The starting design is a 73-residue minibinder that lays its first two helices against a largely helical face of a bacterial 4-vinyl reductase (4VR) domain-containing protein. All structures and binding outcomes here are computer predictions, not measurements.

Target sequence: MTQQDSPYNRLSLLNAVVIGFMVGTYEVMGRGGTQAIINMSGQYVGREILRFAAAHGEPIRTPDELCAFLIREGLTNQLELSESEEGFHTRIAHCRICPKKVGRYSFDGTACPWGGILAGALEQITGQRFSCTPRLTPGDICEIDLRRTG

Starting binder: SEEEEEELYDFVKRIATEELKIVKKFKKGKGSKKALFKLVQKVLRVMWELLKPIMSEEEFEKLKREIMEELFN

Folding the sequences together gives this model.
């Protein structure tokens, strides 16, 4: 198998940057402020994922395309985005970028990068801004509500 | 390939830099410059622990220098 056909190297790099940032920030700052910082950084990650996809000839133009790309690239095994008047309801199963389940780090915080990642990506796709409200059950199905704010 | 490796290095650098700029903005006016520097160094240390299986120490030290220059001049 060639390295270009495997998402392992990209997933490993993304994991290292995202998880390292979350764990390091949490160890210094504790629970206060860490979620907000992770949400903001997630928005950059989400936009950078779209930029990377477009640069490789795979522009992501719809929420369905976003889900397919994120599953294909191995960030999660299952991802559903259900649109409503308020925004999007998200269901994530078998997440592969969860700091509580990836690598050797124990992460006591409730911070999760998915809310920011999806908010940033969906903002670029739809032109609308979102806030996120996660309801996390790592190891089961995590849910995130993305509410339109502008 | 060299092109693929360079692209991945730039991707990692961009993401790490922007994440740390967010920390810098969030902490502006809330602590000493030394505390911010220590926070950034701690985050980079954790990143290295996760990057070492796929990035050489020489390459990471270069990455770290570039990030620190952008954050602190």
């Amino acid at each position: 198998m060639t390295q270009q056909d495997s998402p392992y190297n990209r997933l490993s790099l993304l994991n290292a940057v995202v998880i390292g940032f979350m764990v390091g920030t949490y160890e210094v700052m504790g629970r206060g402020g860490t979620q907000a910082i992770i949400n903001m950084s997630g928005q950059y990650v989400g936009r950078e994922i779209l930029r990377f996809a477009a640069a490789h000839g795979e522009p992501i133009r719809t929420p369905d395309e976003l889900c397919a790309f994120l599953i294909r690239e191995g960030l999660t095994n299952q991802l559903e985005l259900s649109e409503s008047e308020e925004g999007f309801h998200t269901r994530i199963a078998h997440c592969r970028i969860c700091p509580k389940k990836v690598g050797r780090y124990s992460f006591d915080g409730t911070a999760c990068p998915w809310g920011g990642i999806l908010a940033g990506a969906l903002e670029q796709i739809t032109g609308q801004r979102f806030s996120c409200t996660p309801r996390l059950t790592p190891g089961d199905i995590c849910e995130i509500d993305l509410r339109r704010t502008g | 390939s060299e092109e693929e490796e360079e692209e991945l290095y730039d991707f990692v650098k961009r993401i790490a830099t922007e994440e740390l700029k967010i920390v810098k903005k969030f902490k502006k006016g809330k602590g000493s410059k030394k505390a911010l520097f220590k926070l950034v160094q701690k985050v980079l240390r954790v990143m290295w622990e996760l990057l070492k299986p796929i990035m050489s120490e020489e390459e990471f030290e270069k990455l770290k220098r570039e990030i620190m220059e952008e954050l602190f001049n």

Binder helix 1 runs from target H56 and F52 past F21 to I37, with binder R14 forming a salt bridge to target E48. Helix 2 follows the mostly nonpolar stretch from target A16 to M29. Each mutant is built on the baseline, the best design so far, and substitutions are always in the binder.

Does E19R+L50F strengthen or weaken the modelled complex?

Prediction: It weakens it. The mutant has no reliable pose. Binder E19 lies against target F21 and S41, and L50 against target A16, I19 and Y105. Either larger side chain might crowd its site, but their effects cannot be separated.

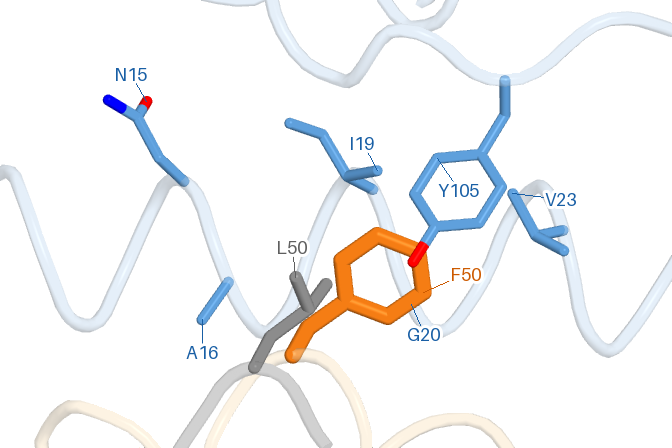
L50F near target A16, I19 and Y105, with the old side chain gray, the new one orange and target residues blue. The close-ups each come from a single predicted structure, whose polar contacts are dashed; the text follows the consensus of the predictions, so the two can differ.

Is K42M+E49D+I54M expected to improve or spoil binding?

Prediction: It seems to do neither. Binder M42 keeps the contact with target V28, and D49 stays at the fringe. In the loop, M54 adds target S12 to the existing L13 contact, without evident benefit.

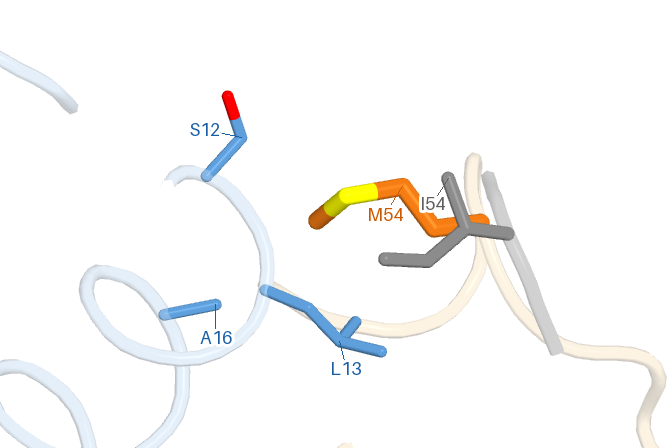
I54M beside target S12, L13 and A16.

What's the binding verdict on E19D+F26R?

Prediction: Indifferent, with no real change. The shorter binder D19 stays against target F21 and hydrogen-bonds to S41. Binder R26 keeps target I37 but gives up M29 and G33, so a gain and a loss may cancel.

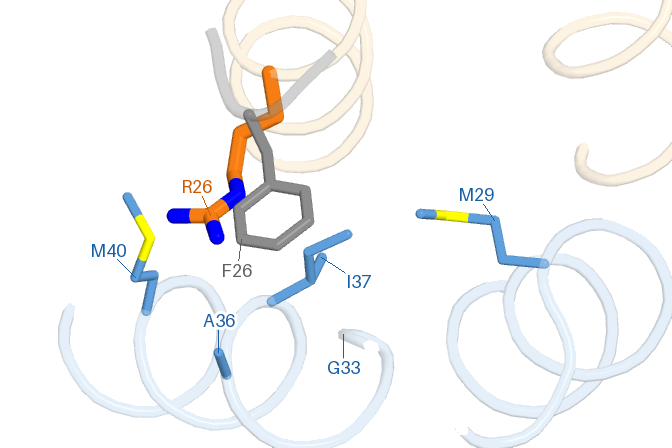
F26R among target M29, G33, A36, I37 and M40.

Is L8S predicted to bind more strongly?

Prediction: Yes, it appears to, and it becomes the baseline. In helix 1, leucine touches target L13, whereas serine sits against target Y8 and hydrogen-bonds to its backbone. A small hydroxyl side chain probably suits this loop, where main-chain groups are available as partners.

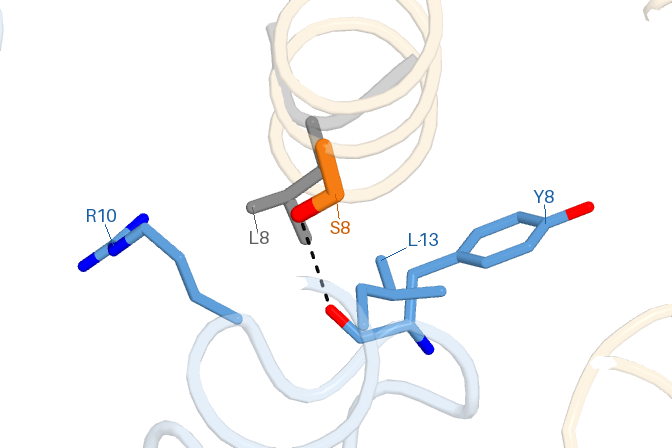
L8S near target Y8, R10 and L13.

Would A35R+L39I be expected to raise or lower binding?

Prediction: Raise it, most likely, and both substitutions join the baseline. In helix 2, A35 has no consistent partner, while R35 reaches the backbone of target V28 with a hydrogen bond. Binder I39 extends the nonpolar contact from target V28 to M29. Either could be responsible.

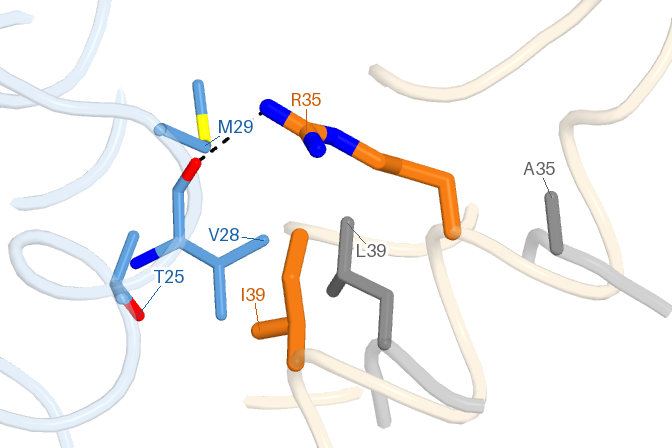
L39I and A35R beside target T25, V28 and M29.

If the baseline acquires E19R+F26Y+M47S, which way does binding move?

Prediction: Sharply downward, most likely, and no dependable pose emerges. The original binder side chains meet target F21 and S41 (E19), A36, I37 and M40 (F26), and V17 (M47). Arginine at 19 is again a suspect, though hydroxyls in the other two nonpolar sites could also cost.

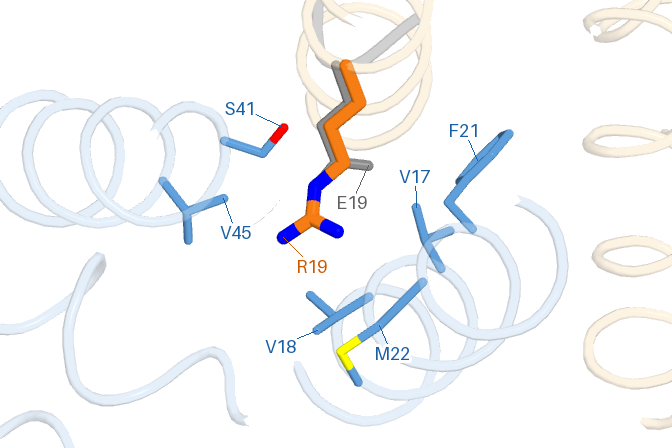
E19R among target V17, F21, S41 and V45.

Does E19N+K42I strengthen or weaken the modelled complex?

Prediction: It does neither. Like aspartate, binder N19 hydrogen-bonds to target S41 while touching F21. Binder I42 keeps target G24 and trades V28 for V23 and E27. The flat result could hide opposing effects.

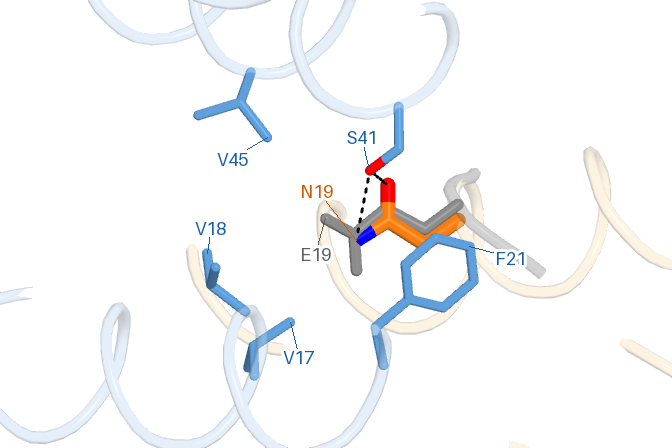
E19N beside target F21, S41 and V45.

Is E19N+V23A+V43T expected to improve or spoil binding?

Prediction: It improves it greatly, giving a new baseline. Binder N19 again bonds to target S41, and the smaller A23 still touches target F21. Binder T43, shaped much like valine, stays against target G20 and F21 and adds a hydrogen bond to the G20 backbone. Compact side chains with well-placed polar groups may fit best around this ring, though no substitution is tested alone.

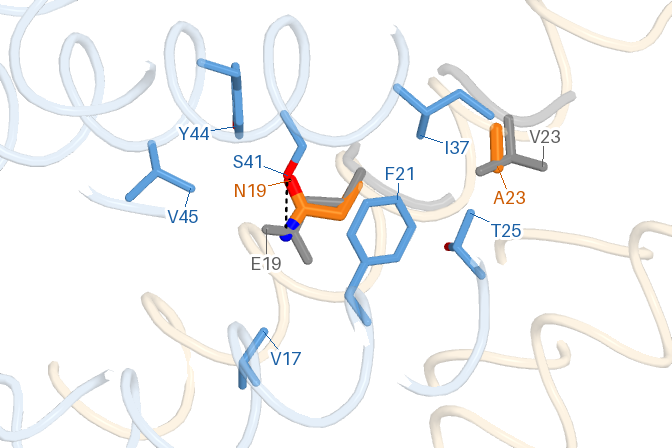
E19N and V23A around target F21, with I37 and S41 nearby.

What's the binding verdict on A23E+L50A?

Prediction: Unfavorable, with much weaker binding. Binder E23 puts a charge against the nonpolar ring of target F21. Binder A50 keeps target A16 but loses I19, despite a new backbone hydrogen bond to target Y105. Burying the charge and shortening the leucine are both plausible costs.

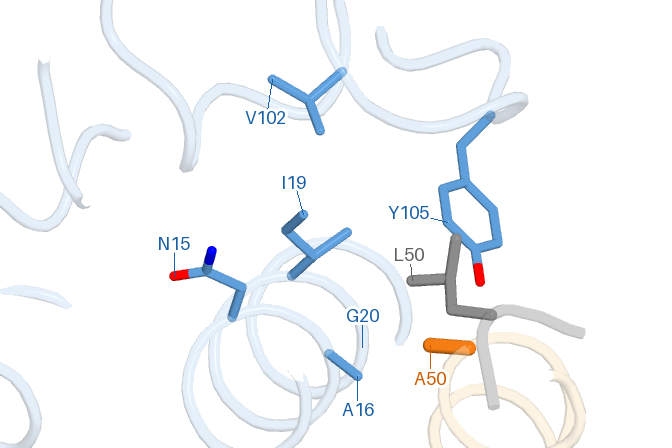
L50A near target A16, I19 and Y105.

Is N19L+T43I predicted to bind more strongly?

Prediction: No, it appears to bind far more weakly. Binder L19 reaches target V45 and I43 reaches target G24 and T25, but the hydrogen bonds to target S41 and G20 both disappear. Extra nonpolar contact apparently cannot replace them, and the added bulk may also hurt.

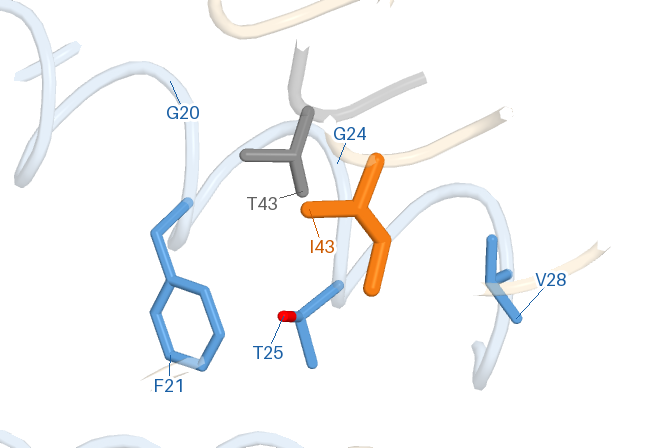
T43I facing target G20, F21, G24 and T25.

Would K42I be expected to raise or lower binding?

Prediction: Lower it, most likely. In this baseline, binder K42 lies along target V28 and forms a salt bridge with E27. Isoleucine touches target V23, G24 and E27 but cannot pair with the charge. That probably explains the loss, since the earlier neutral mutants at 42 came from baselines without this bridge.

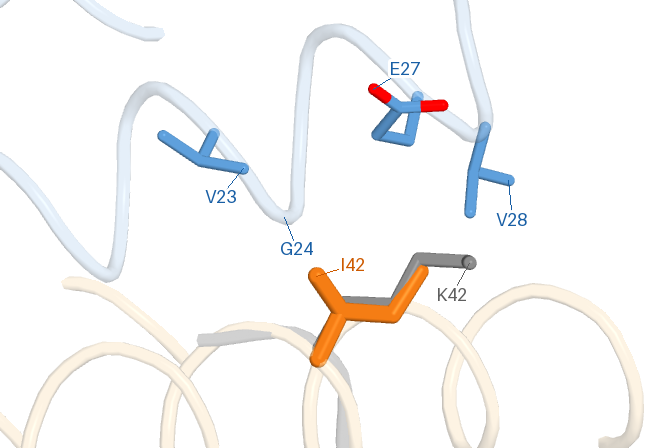
K42I beside target V23, G24, E27 and V28.

If the baseline acquires F26L+P53N, which way does binding move?

Prediction: Steeply downward, most likely, with no trustworthy pose. Binder F26 spans target M29, G33, A36, I37 and M40, a patch leucine may underfill. Binder P53 has no lasting target contact, but replacing it could loosen the loop. Since F26R was tolerated earlier, the ring's loss is an uncertain explanation.

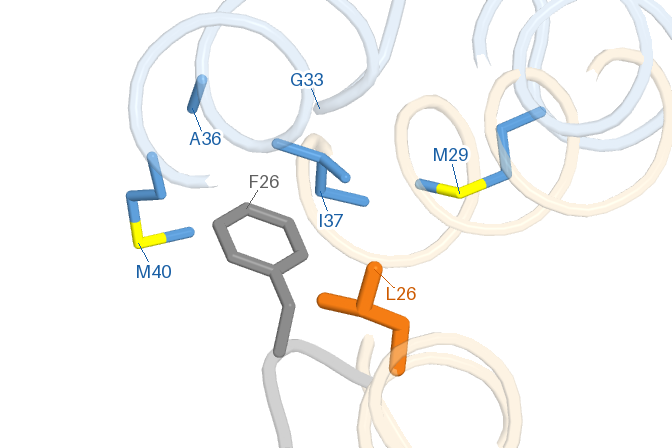
F26L, laid onto the earlier design's pose, among target M29, G33, A36, I37 and M40.

Does E5L+I22E+R35Y strengthen or weaken the modelled complex?

Prediction: It weakens it greatly. Binder L5 keeps the contact with target Y8, and Y35 rests on target V28 and M29, which R35 now only grazes. Binder E22 loses target S41 and sets a charge against the nonpolar M40, making it the likeliest cause, though an unproven one.

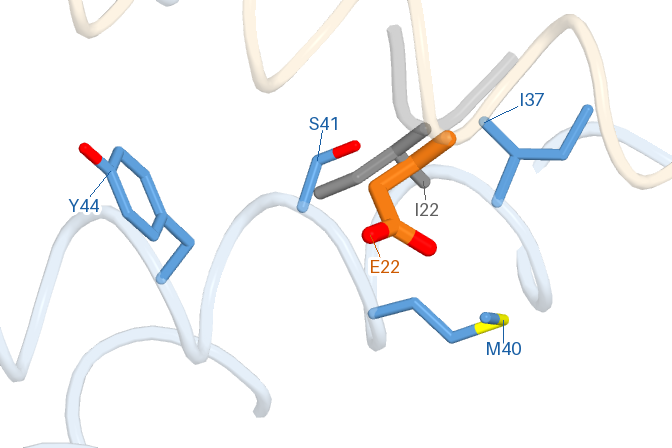
I22E near target I37, M40, S41 and Y44.

Is E49Y expected to improve or spoil binding?

Prediction: It spoils it badly. Binder E49 has no stable partner on the target, and tyrosine only brushes target G103 and Y105. Binder F11 and F26 lose target L11 and G33, respectively, but these contacts do not explain so large a drop.

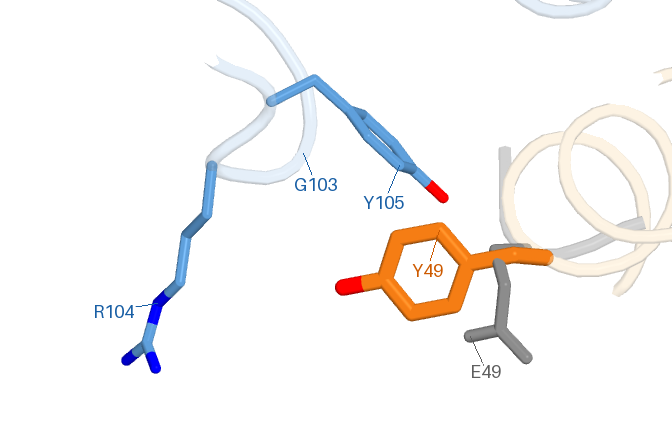
E49Y near target G103, R104 and Y105.

What's the binding verdict on R35S+L50N?

Prediction: Unfavorable, with weaker binding. Binder position 35 is marginal with either side chain. Binder N50, like alanine before it, keeps target A16 but loses I19, suggesting that this site prefers leucine's nonpolar reach.

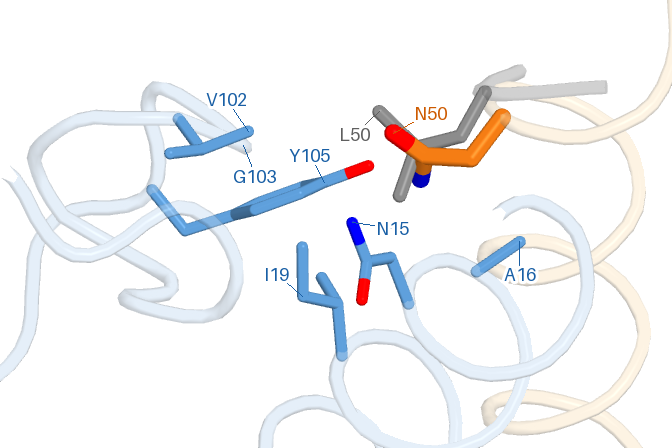
L50N near target A16, I19 and Y105.

Is E18G+K34R+K38R predicted to bind more strongly?

Prediction: No, it appears comparable. Binder G18 gives up most of the contact with target Y44, though the backbone of binder R14 gains a hydrogen bond to it. Binder R34 stays clear of the target, and R38 lies against target V28 as lysine does. Both swaps conserve charge.

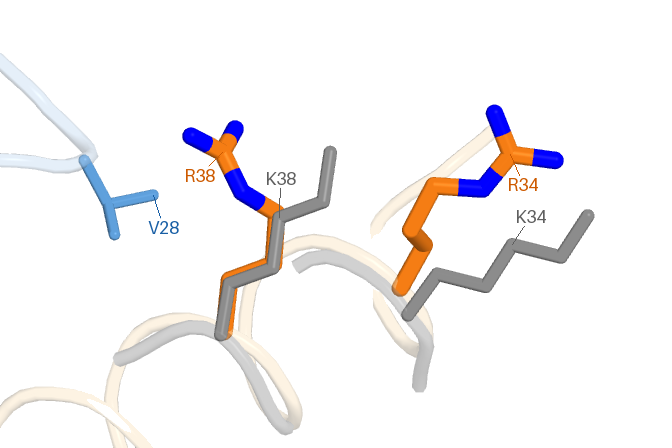
K38R and K34R, shown with target V28.

Would E4W be expected to raise or lower binding?

Prediction: Neither; binding likely stays unchanged. Near the start of helix 1, glutamate only skims target Y8, while tryptophan lies against target R10, F52 and H56. More contact at this edge brings no evident gain.

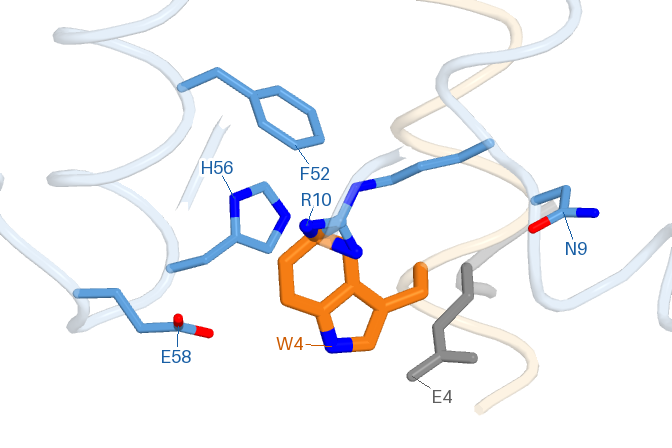
E4W near target R10, F52 and H56.

If the baseline acquires I15L, which way does binding move?

Prediction: Probably nowhere. Binder L15 meets the same target residues as isoleucine: L14, V17, Y44 and E48. The site seems to accept either branching pattern in a nonpolar side chain of this size.

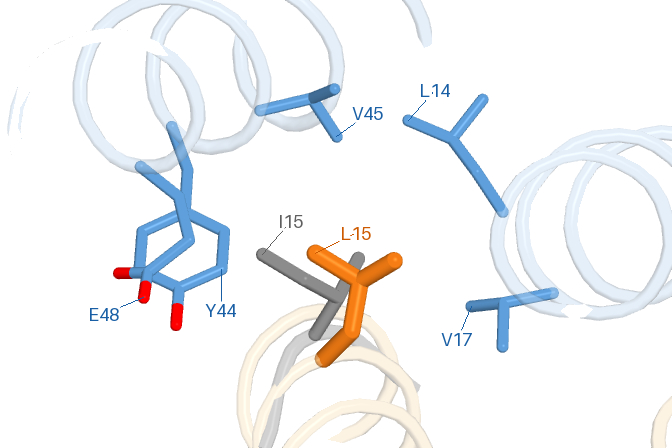
I15L among target L14, V17, Y44 and E48.

The best design overall carries L8S+E19N+V23A+A35R+L39I+V43T. It is predicted to bind far more strongly than the start, and its interface is modelled with confidence.

Final binder: SEEEEEESYDFVKRIATENLKIAKKFKKGKGSKKRLFKIVQKTLRVMWELLKPIMSEEEFEKLKREIMEELFN

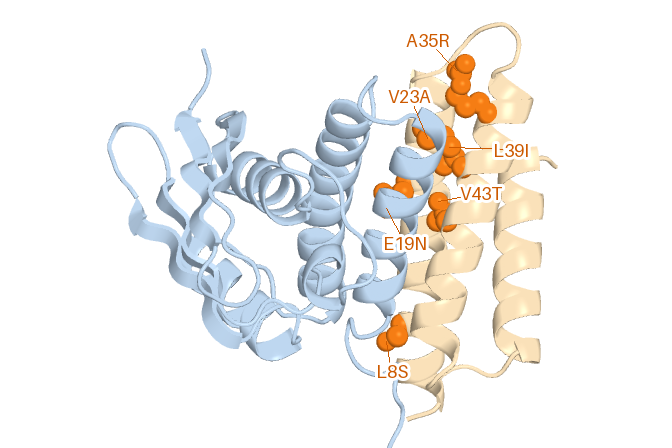
The final complex, with the target pale blue, the binder pale orange and side chains that differ from the start as orange spheres.

The predictions favor a nonpolar core with a few well-placed polar anchors. Binder F11 and isoleucine or leucine at 15 cover the region around target L14 and E48. Binder I22 and F26 cover the patch around target M40, I39 lies against target V28 and M29, and L50 covers target A16 and I19.

Around target F21, they favor a compact trio: binder A23, N19 bonding to target S41, and T43 bonding to the target G20 backbone. At the rim, they favor binder S8, whose hydrogen bond goes to the backbone of target R10 in the final model, and a positive charge at 42 opposite target E27. Binder R14 keeps its salt bridge to target E48, though it is never varied.

The clearest substitutions to avoid are K42I and E49Y, each predicted to weaken binding on its own. Combined mutants also argue, less directly, against arginine or leucine at 19, isoleucine at 43, glutamate at 22 or 23, leucine or tyrosine at 26, and replacing L50. Extra bulk at the edge, as at position 4, earns no predicted advantage.